Researcher: The target is a four-helix bundle protein from Weeksellaceae, possibly one domain of a longer chain.
Target sequence: MNKIKINLDKSNLNAIVYILMNFEIPVEASNFAFKALLSICEDVCIKLEKKAITERKNTKNFNISLKYFEAFALENVLRLFLDQNNEEHYILNSARLVANQINAKL
Starting nanobody, numbered sequentially: QVQLQESGGGLVQPGGSLRLSCAASGSISRLSSVGWYRQPPGKQREWVATIERRGTLTYADSVKGRFAISRDNAKNTVYLQMNDLKPEDTAVYYCNAKSLLENSWGQGTQVTVSS

Co-folded model of the target and the binder:
């Protein structure tokens, strides 16, 4: 089973969790395929929240392993978020880091 | 689906420069991301540089300040200017075009930085 590993720190991880908990679907992306990706990302968010608790005192980077379909769904949701949002530089940069790492390995 | 063809790779001495080109068969201006990735010998493919749909340029830390990504939308071409090349930059370089649910890769072009 091929796992996709992403490398990030706790602040990056918290930013990704924030995105997944607060992202609102634009009307253009409310198609059936994207709804399926969001459903997968609900489970990914739970996994990432648990990891964030485990790593809450860690000051170094760590790896998170995702199944292929989890990584695929997460990247596409992060790409849509990046298409729509111009606000927090750190939040956007965390999304870029994760999405680009996933894309390299898919 | 967009087809991609890289060119511009080759052998260069440390400190040298190369410019990679990626010709796309269709429009690249509205894709979620367009960019460059590389696969060093014996390693997994890694991200190098991207242009996002909104125009933001983003670089991996290892190439920041040495590489410059650009695009020419009229020619549907993406470029990677590589300066101050190091042996660690040796890899097959791949062009990528990413949209929602779709991903297109070129065939790769070899860059070798060696004395």
């Amino acid at each position: 089973m091929n796992k996709i590993k992403i490398n990030l720190d706790k602040s990056n991880l918290n930013a990704i969790v924030y995105i997944l908990m607060n992202f609102e679907i634009p009307v253009e992306a409310s198609n059936f395929a994207f709804k399926a990706l969001l459903s997968i990302c609900e489970d990914v968010c739970i996994k990432l929240e648990k990891k964030a608790i485990t790593e809450r005192k860690n000051t170094k980077n760590f790896n998170i392993s995702l199944k292929y379909f989890e990584a695929f769904a997460l990247e596409n949701v992060l790409r849509l978020f990046l298409d729509q949002n111009n606000e927090e530089h750190y939040i956007l940069n965390s999304a870029r880091l994760v999405a680009n790492q996933i894309n390299a390995k898919l | 689906q967009v087809q991609l063809q890289e060119s511009g790779g080759g052998l260069v001495q440390p400190g040298g420069s190369l410019r990679l080109s990626c010709a796309a068969s269709g429009s690249i201006s509205r894709l979620s991301s367009v960019g460059w990735y590389r696969q060093p010998p014996g390693k997994q493919r890694e991200w190098v540089a991207t242009i996002e749909r909104r125009g933001t340029l983003t670089y991996a830390d290892s190439v920041k300040g040495r590489f410059a990504i650009s695009r020419d939308n009229a020619k549907n071409t993406v470029y990677l200017q590589m300066n101050d090349l190091k042996p660690e930059d040796t890899a097959v370089y791949y062009c990528n075009a990413k949209s929602l649910l779709e991903n297109s890769w070129g065939q790769g072009t070899q860059v070798t930085v060696s004395s």
The structures are computer models and the binding effects are predictions scored from those modelled interfaces; nothing here has been measured.

Researcher: Relative to the incumbent, here the starting nanobody, would R54V in CDR2 be expected to raise or lower binding to the target?

Modeller: Lower it, most likely. In the incumbent, Arg54's side chain hydrogen-bonds to the backbone of target Asp83 and rests against target Asn86. The model places Val54 too uncertainly to assign it contacts. Valine's side chain is nonpolar and can't replace that hydrogen bond, which may be the reason. The incumbent stays.

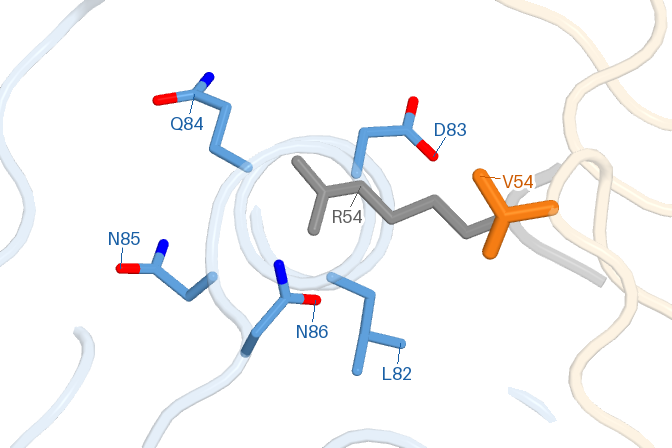
R54V, with the old side chain gray, the new one orange and target residues including Asp83 and Asn86 blue, laid onto the earlier pose. These views use one predicted model apiece and draw its polar contacts as dashes; the discussion ignores those that don't recur across predictions.

Researcher: How does S32E/E52D, one mutation in CDR1 and one in CDR2, look for binding?

Modeller: Poor; predicted binding deteriorates sharply. Binder Ser32 sits against target Arg79, while Glu52 packs on target Arg96 and forms a salt bridge with it. Neither replacement has a reliably modelled contact. Aspartate keeps the charge on a shorter side chain, so it may reach Arg96 less well, but the two mutations came together and the blame can't be divided. The incumbent is unchanged.

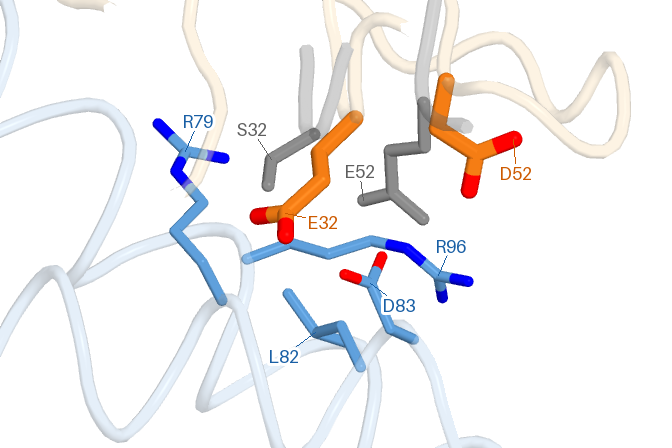
S32E/E52D laid onto the earlier pose, near target Arg79, Asp83 and Arg96.

Researcher: Tell me what N96E, in CDR3, does to affinity for the target.

Modeller: Lowers it, by prediction. The incumbent's Asn96 hydrogen-bonds to target Asn103, and no dependable contact is modelled for Glu96. A plausible reason is the loss of a neutral amide that pairs well with another amide. Asn96 stays.

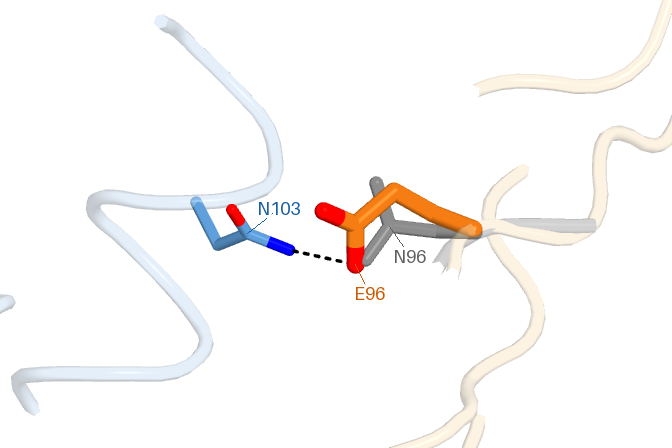
N96E beside target Asn103.

Researcher: What happens to affinity for the target when E52S is introduced into the binder?

Modeller: Predicted affinity falls. This variant tests position 52 alone. Glu52 has its salt bridge with target Arg96 to lose, and Ser52 is left without a trustworthy contact. Serine is short and uncharged, so it probably can't answer the arginine's positive charge. Glu52 is kept.

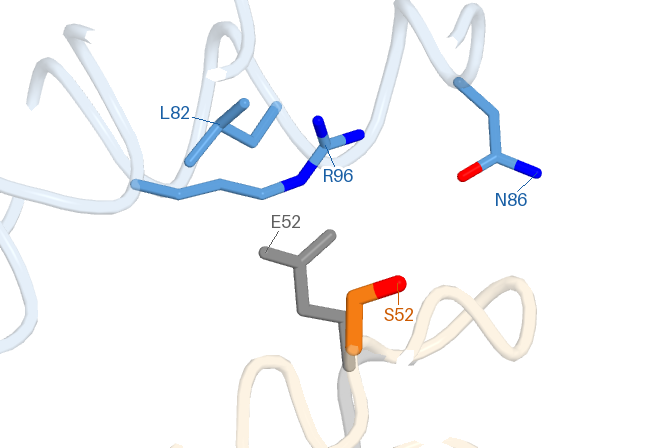
E52S, with target Leu82, Asn86 and Arg96.

Researcher: I was wondering whether you might tell me if N103T, in CDR3, makes this a weaker binder of the target.

Modeller: Not weaker; stronger, according to the prediction. Binder Asn103 hydrogen-bonds to the target's own Asn103, and Thr103 only grazes that residue. The variant therefore improves while losing a visible contact, and the contacts don't explain why. N103T becomes the incumbent, and the next mutations are made on top of it.

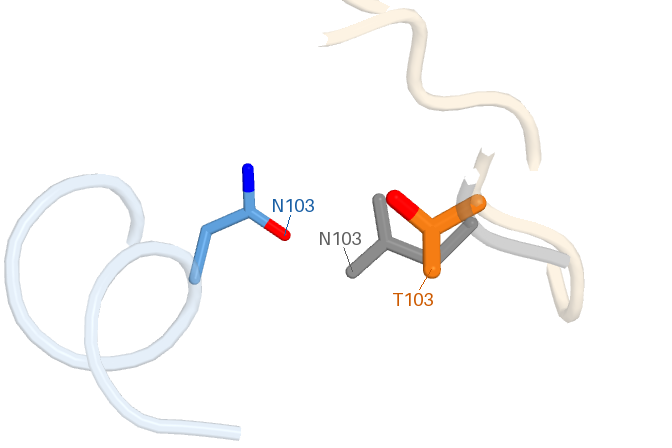
N103T in the binder, facing target Asn103.

Researcher: Relative to this new incumbent, would R54T be expected to raise or lower binding?

Modeller: Neither; it would likely leave binding about unchanged. Thr54 gives up Arg54's hydrogen bond to the backbone of target Asp83 but still packs on target Asn86. Elsewhere, binder Thr50 loses a hydrogen bond to target Asn100, and binder Thr56 no longer packs on target Arg96. Threonine is smaller than arginine yet still polar, which may be why it is tolerated here when valine was not. The incumbent stays, with Arg54.

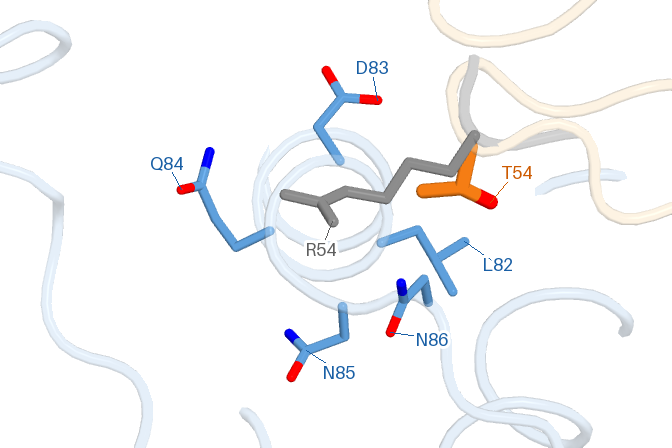
R54T, with target Asp83, Asn85 and Asn86 among the residues drawn.

Researcher: How does S33D, in CDR1, look for binding?

Modeller: Unremarkable, with predicted binding about unchanged. Ser33 makes only slight contact with target Arg79, whereas Asp33 forms a salt bridge with it. In exchange, neighbouring Ser32 loses its packing on Arg79 and its hydrogen bond to target Asp83, and Thr56 comes away from target Arg96. The new charge pairing is probably offset by those losses. Ser33 remains in the incumbent.

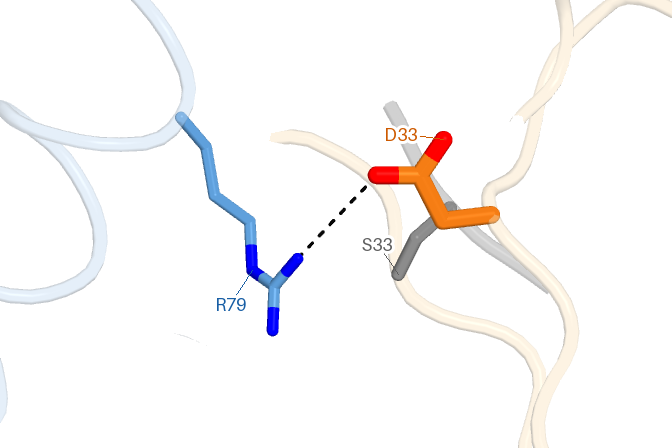
S33D next to target Arg79.

Researcher: Tell me what S33R/N96P does to affinity for the target.

Modeller: Lowers it, and by a wide margin in the predictions. Neither new residue has a contact the model supports. Arg33 would put a positive charge near target Arg79, and Pro96 has no side-chain amide to replace Asn96's hydrogen bond to target Asn103. Either could contribute, but this variant doesn't separate them. The incumbent stands.

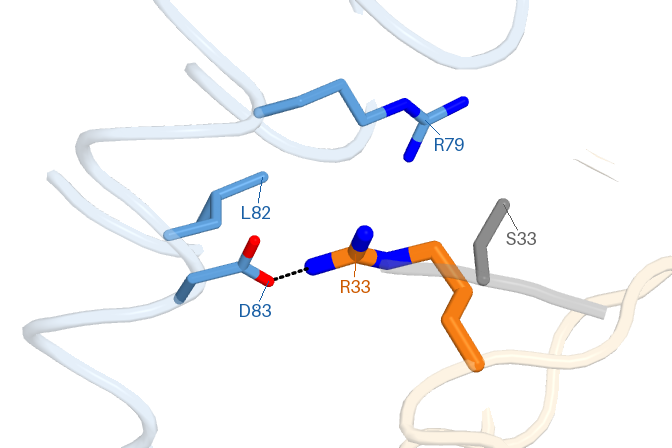
The S33R part of S33R/N96P, with target Arg79, Leu82 and Asp83.

Researcher: What happens to affinity for the target when S32H is introduced into the binder?

Modeller: Predicted affinity falls steeply. In the incumbent, Ser32 packs on target Arg79 and hydrogen-bonds to target Asp83. His32 has no contact that can be relied on. Histidine is much bulkier than serine, so it may not fit in the same space. Ser32 is retained.

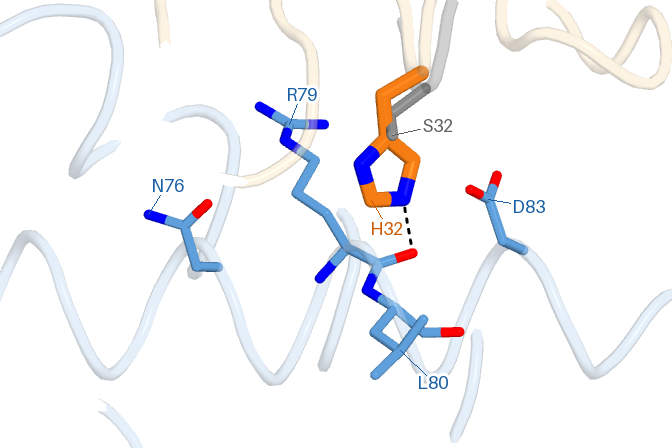
S32H, with target Asn76, Arg79, Leu80 and Asp83.

Researcher: I was wondering whether T58R, in CDR2, makes this a weaker binder of the target.

Modeller: Yes, a weaker binder, by prediction. Thr58 lightly touches target Arg96. With Arg58, the binder settles into a different pose and residue 58 has no lasting contact with the target. Placing one positive charge near another is a likely problem, though the shifted pose makes the cause hard to pin down. The incumbent still has Thr58.

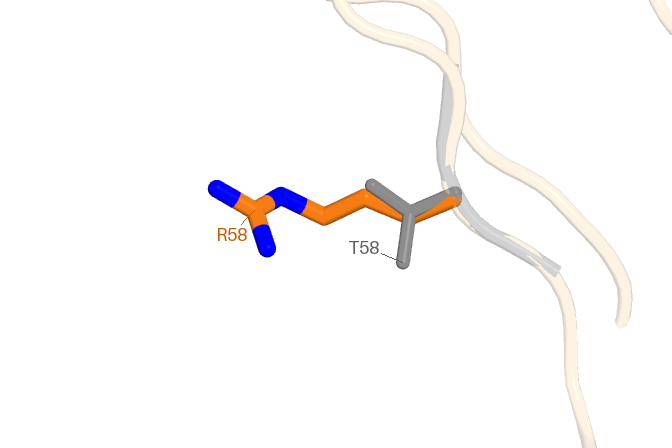
T58R, with the old binder laid onto the new pose and no target residue close enough to be drawn.

Researcher: Relative to the incumbent, would R54T/S99G, pairing the earlier CDR2 mutation with one in CDR3, be expected to raise or lower binding?

Modeller: Raise it, most likely. Thr54 now only brushes target Leu82 and Asp83, and Gly99 touches target Asn76 as lightly as Ser99 did. Thr50's hydrogen bond to target Asn100 and Thr56's packing on target Arg96 are lost, so the contacts don't account for the gain. R54T alone was about neutral on this same background, which suggests that S99G matters, by itself or in combination, but S99G wasn't tested alone. Both mutations join N103T in the incumbent.

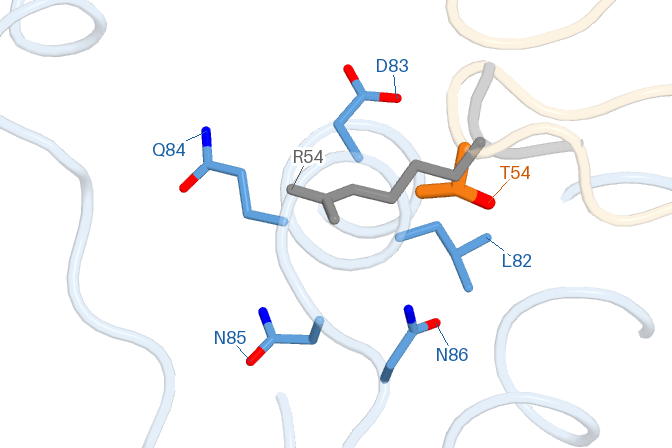
The R54T part of R54T/S99G, with target Leu82, Asp83 and Asn86 among the residues drawn.

Researcher: How does R53Y, in CDR2, look for binding?

Modeller: Poor; predicted binding deteriorates badly. Arg53 packs on target Asp83 and forms a salt bridge with it, while Tyr53 can't be placed with confidence. Tyrosine offers an aromatic ring but no positive charge to pair with the aspartate, which probably costs the interface. Arg53 stays.

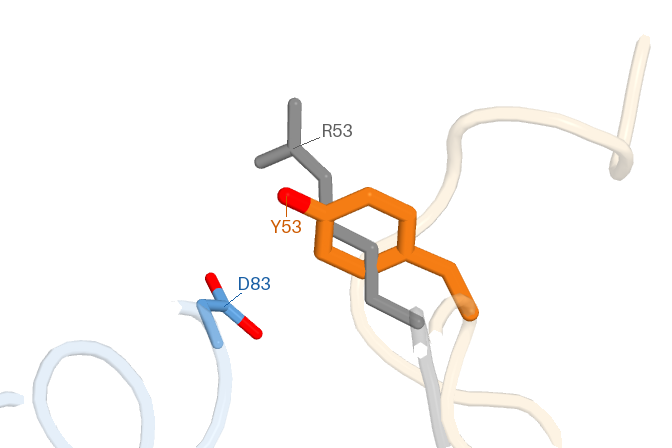
R53Y laid onto the earlier pose, beside target Asp83.

Researcher: Tell me what L101A, in CDR3, does to affinity for the target.

Modeller: Lowers it, with a large predicted drop. Leu101 packs on target Phe34, Phe72 and Asn76, and its backbone hydrogen-bonds to Asn76. Ala101 keeps the backbone bond but loses the packing, and neighbouring Leu100 loses its contact with target Arg79. Alanine is probably too small to fill the greasy space beside the phenylalanines. The incumbent holds.

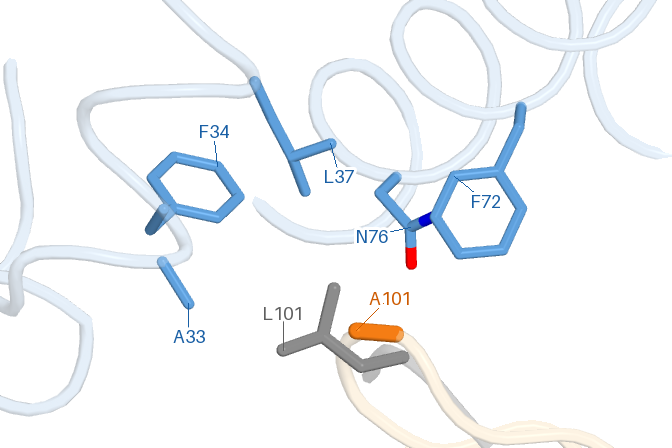
L101A among target Ala33, Phe34, Leu37, Phe72 and Asn76.

Researcher: What happens to affinity for the target when S33D is introduced into the present incumbent, which carries R54T/S99G?

Modeller: This time predicted affinity falls far. Asp33 again forms its salt bridge with target Arg79, and there are gains elsewhere: Thr50 bonds to target Asn100, Lys98 packs on Arg79 and Trp105 packs on target Asn103. But Ser32 loses its contacts with Arg79 and Asp83, and Arg53 no longer packs on Asp83. Those losses may outweigh the gains, though the contacts don't fully explain so large a change from the earlier neutral result. Ser33 stays.

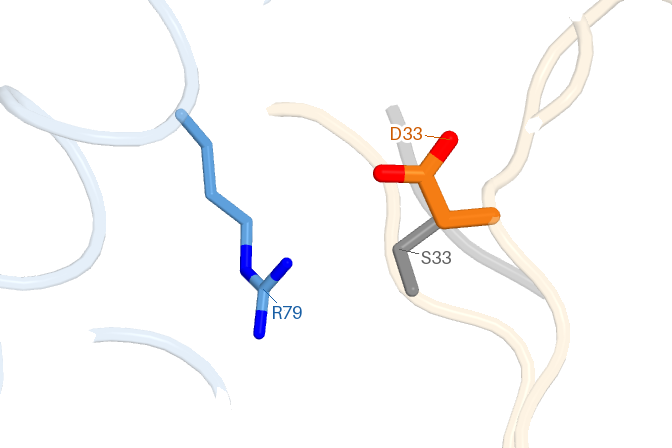
S33D in the later background, beside target Arg79.

Researcher: I was wondering whether L100I, in CDR3, makes this a weaker binder of the target.

Modeller: Not weaker; stronger, in the model's estimate. Ile100 packs on target Phe34, Arg79 and Leu80, just as Leu100 did, while Leu101 loses its packing on target Asn76. Isoleucine keeps the nonpolar character and the size but branches differently, and that shape may suit the site better; the contact list itself shows no gain. L100I joins the incumbent.

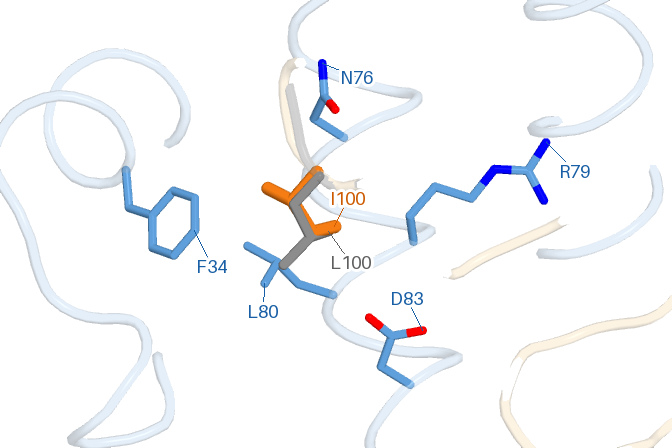
L100I, with target Phe34, Asn76, Arg79, Leu80 and Asp83.

Researcher: Relative to that incumbent, would T50W, in CDR2, be expected to raise or lower binding?

Modeller: Lower it, most likely, and by a lot. Thr50 lightly touches target Asn100, whereas Trp50 packs on target Arg79. Tyr37 gains a hydrogen bond to the backbone of Asn100, and Lys98 gains packing on Arg79 and a salt bridge with target Glu75. Against that, Lys98 loses its hydrogen bond to target Asn76, and Ser32 loses both Arg79 and Asp83. The large tryptophan probably disturbs its surroundings more than its new contacts repay. Thr50 is kept.

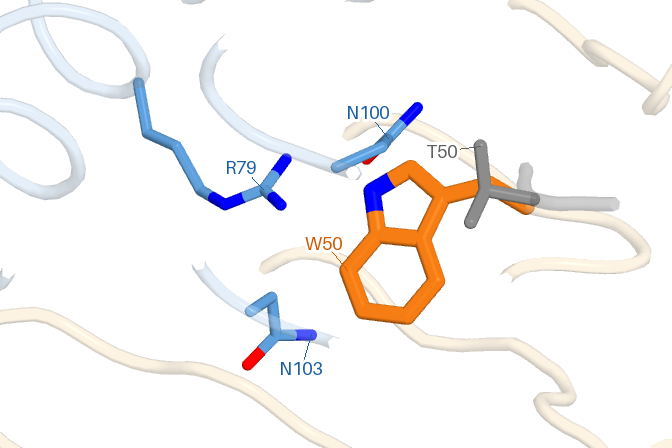
T50W, with target Arg79, Asn100 and Asn103.

Researcher: How does N96R look for binding?

Modeller: Poor; predicted binding deteriorates markedly. Asn96's hydrogen bond to target Asn103 has no dependable replacement from Arg96. Glutamate also did badly here, so the sign of the charge is unlikely to be the whole issue; a compact, neutral amide seems to be what fits. The incumbent is unchanged.

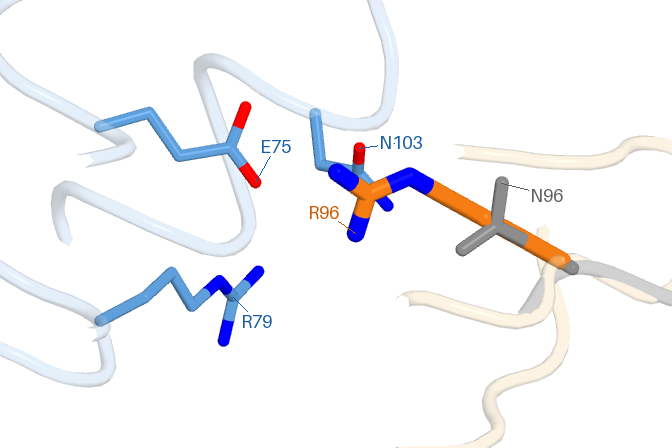
N96R in the binder laid onto the earlier pose, with target Glu75, Arg79 and Asn103.

Researcher: Which design is best overall?

Modeller: The incumbent carrying R54T/S99G/L100I/N103T. It is predicted to bind far better than the starting nanobody, with moderate confidence in its modelled interface.
Best design: QVQLQESGGGLVQPGGSLRLSCAASGSISRLSSVGWYRQPPGKQREWVATIERTGTLTYADSVKGRFAISRDNAKNTVYLQMNDLKPEDTAVYYCNAKGILETSWGQGTQVTVSS

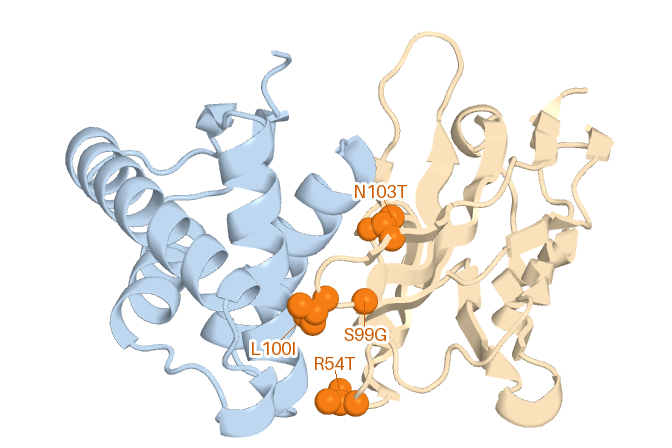
The whole complex, with the target pale blue, the binder pale orange and the side chains changed from the start shown as orange spheres.

Researcher: What does this target want from a binder?

Modeller: The predictions favor a nonpolar CDR3 tip flanked by well-matched polar contacts. Position 101 needs a large aliphatic side chain against target Phe34, Leu37 and Phe72; alanine is too small. Position 100 also sits in nonpolar surroundings, and isoleucine is preferred to leucine. Asn96 should stay, since glutamate and arginine both fare worse.

In CDR2, the predictions favor Glu52 opposite target Arg96 and Arg53 opposite target Asp83. Position 54 tolerates threonine but not valine, and position 50 should stay small. Avoid arginine at 58, near Arg96.

In CDR1, keep Ser32: histidine is predicted to be much worse, and glutamate failed in a pair. Ser33 is the safer choice too, because aspartate's salt bridge with Arg79 never brought a gain. Threonine at 103 is favored, as is glycine at 99, though glycine was seen only alongside R54T. The broader lesson is that a new contact doesn't guarantee better predicted binding if it costs the neighbours theirs.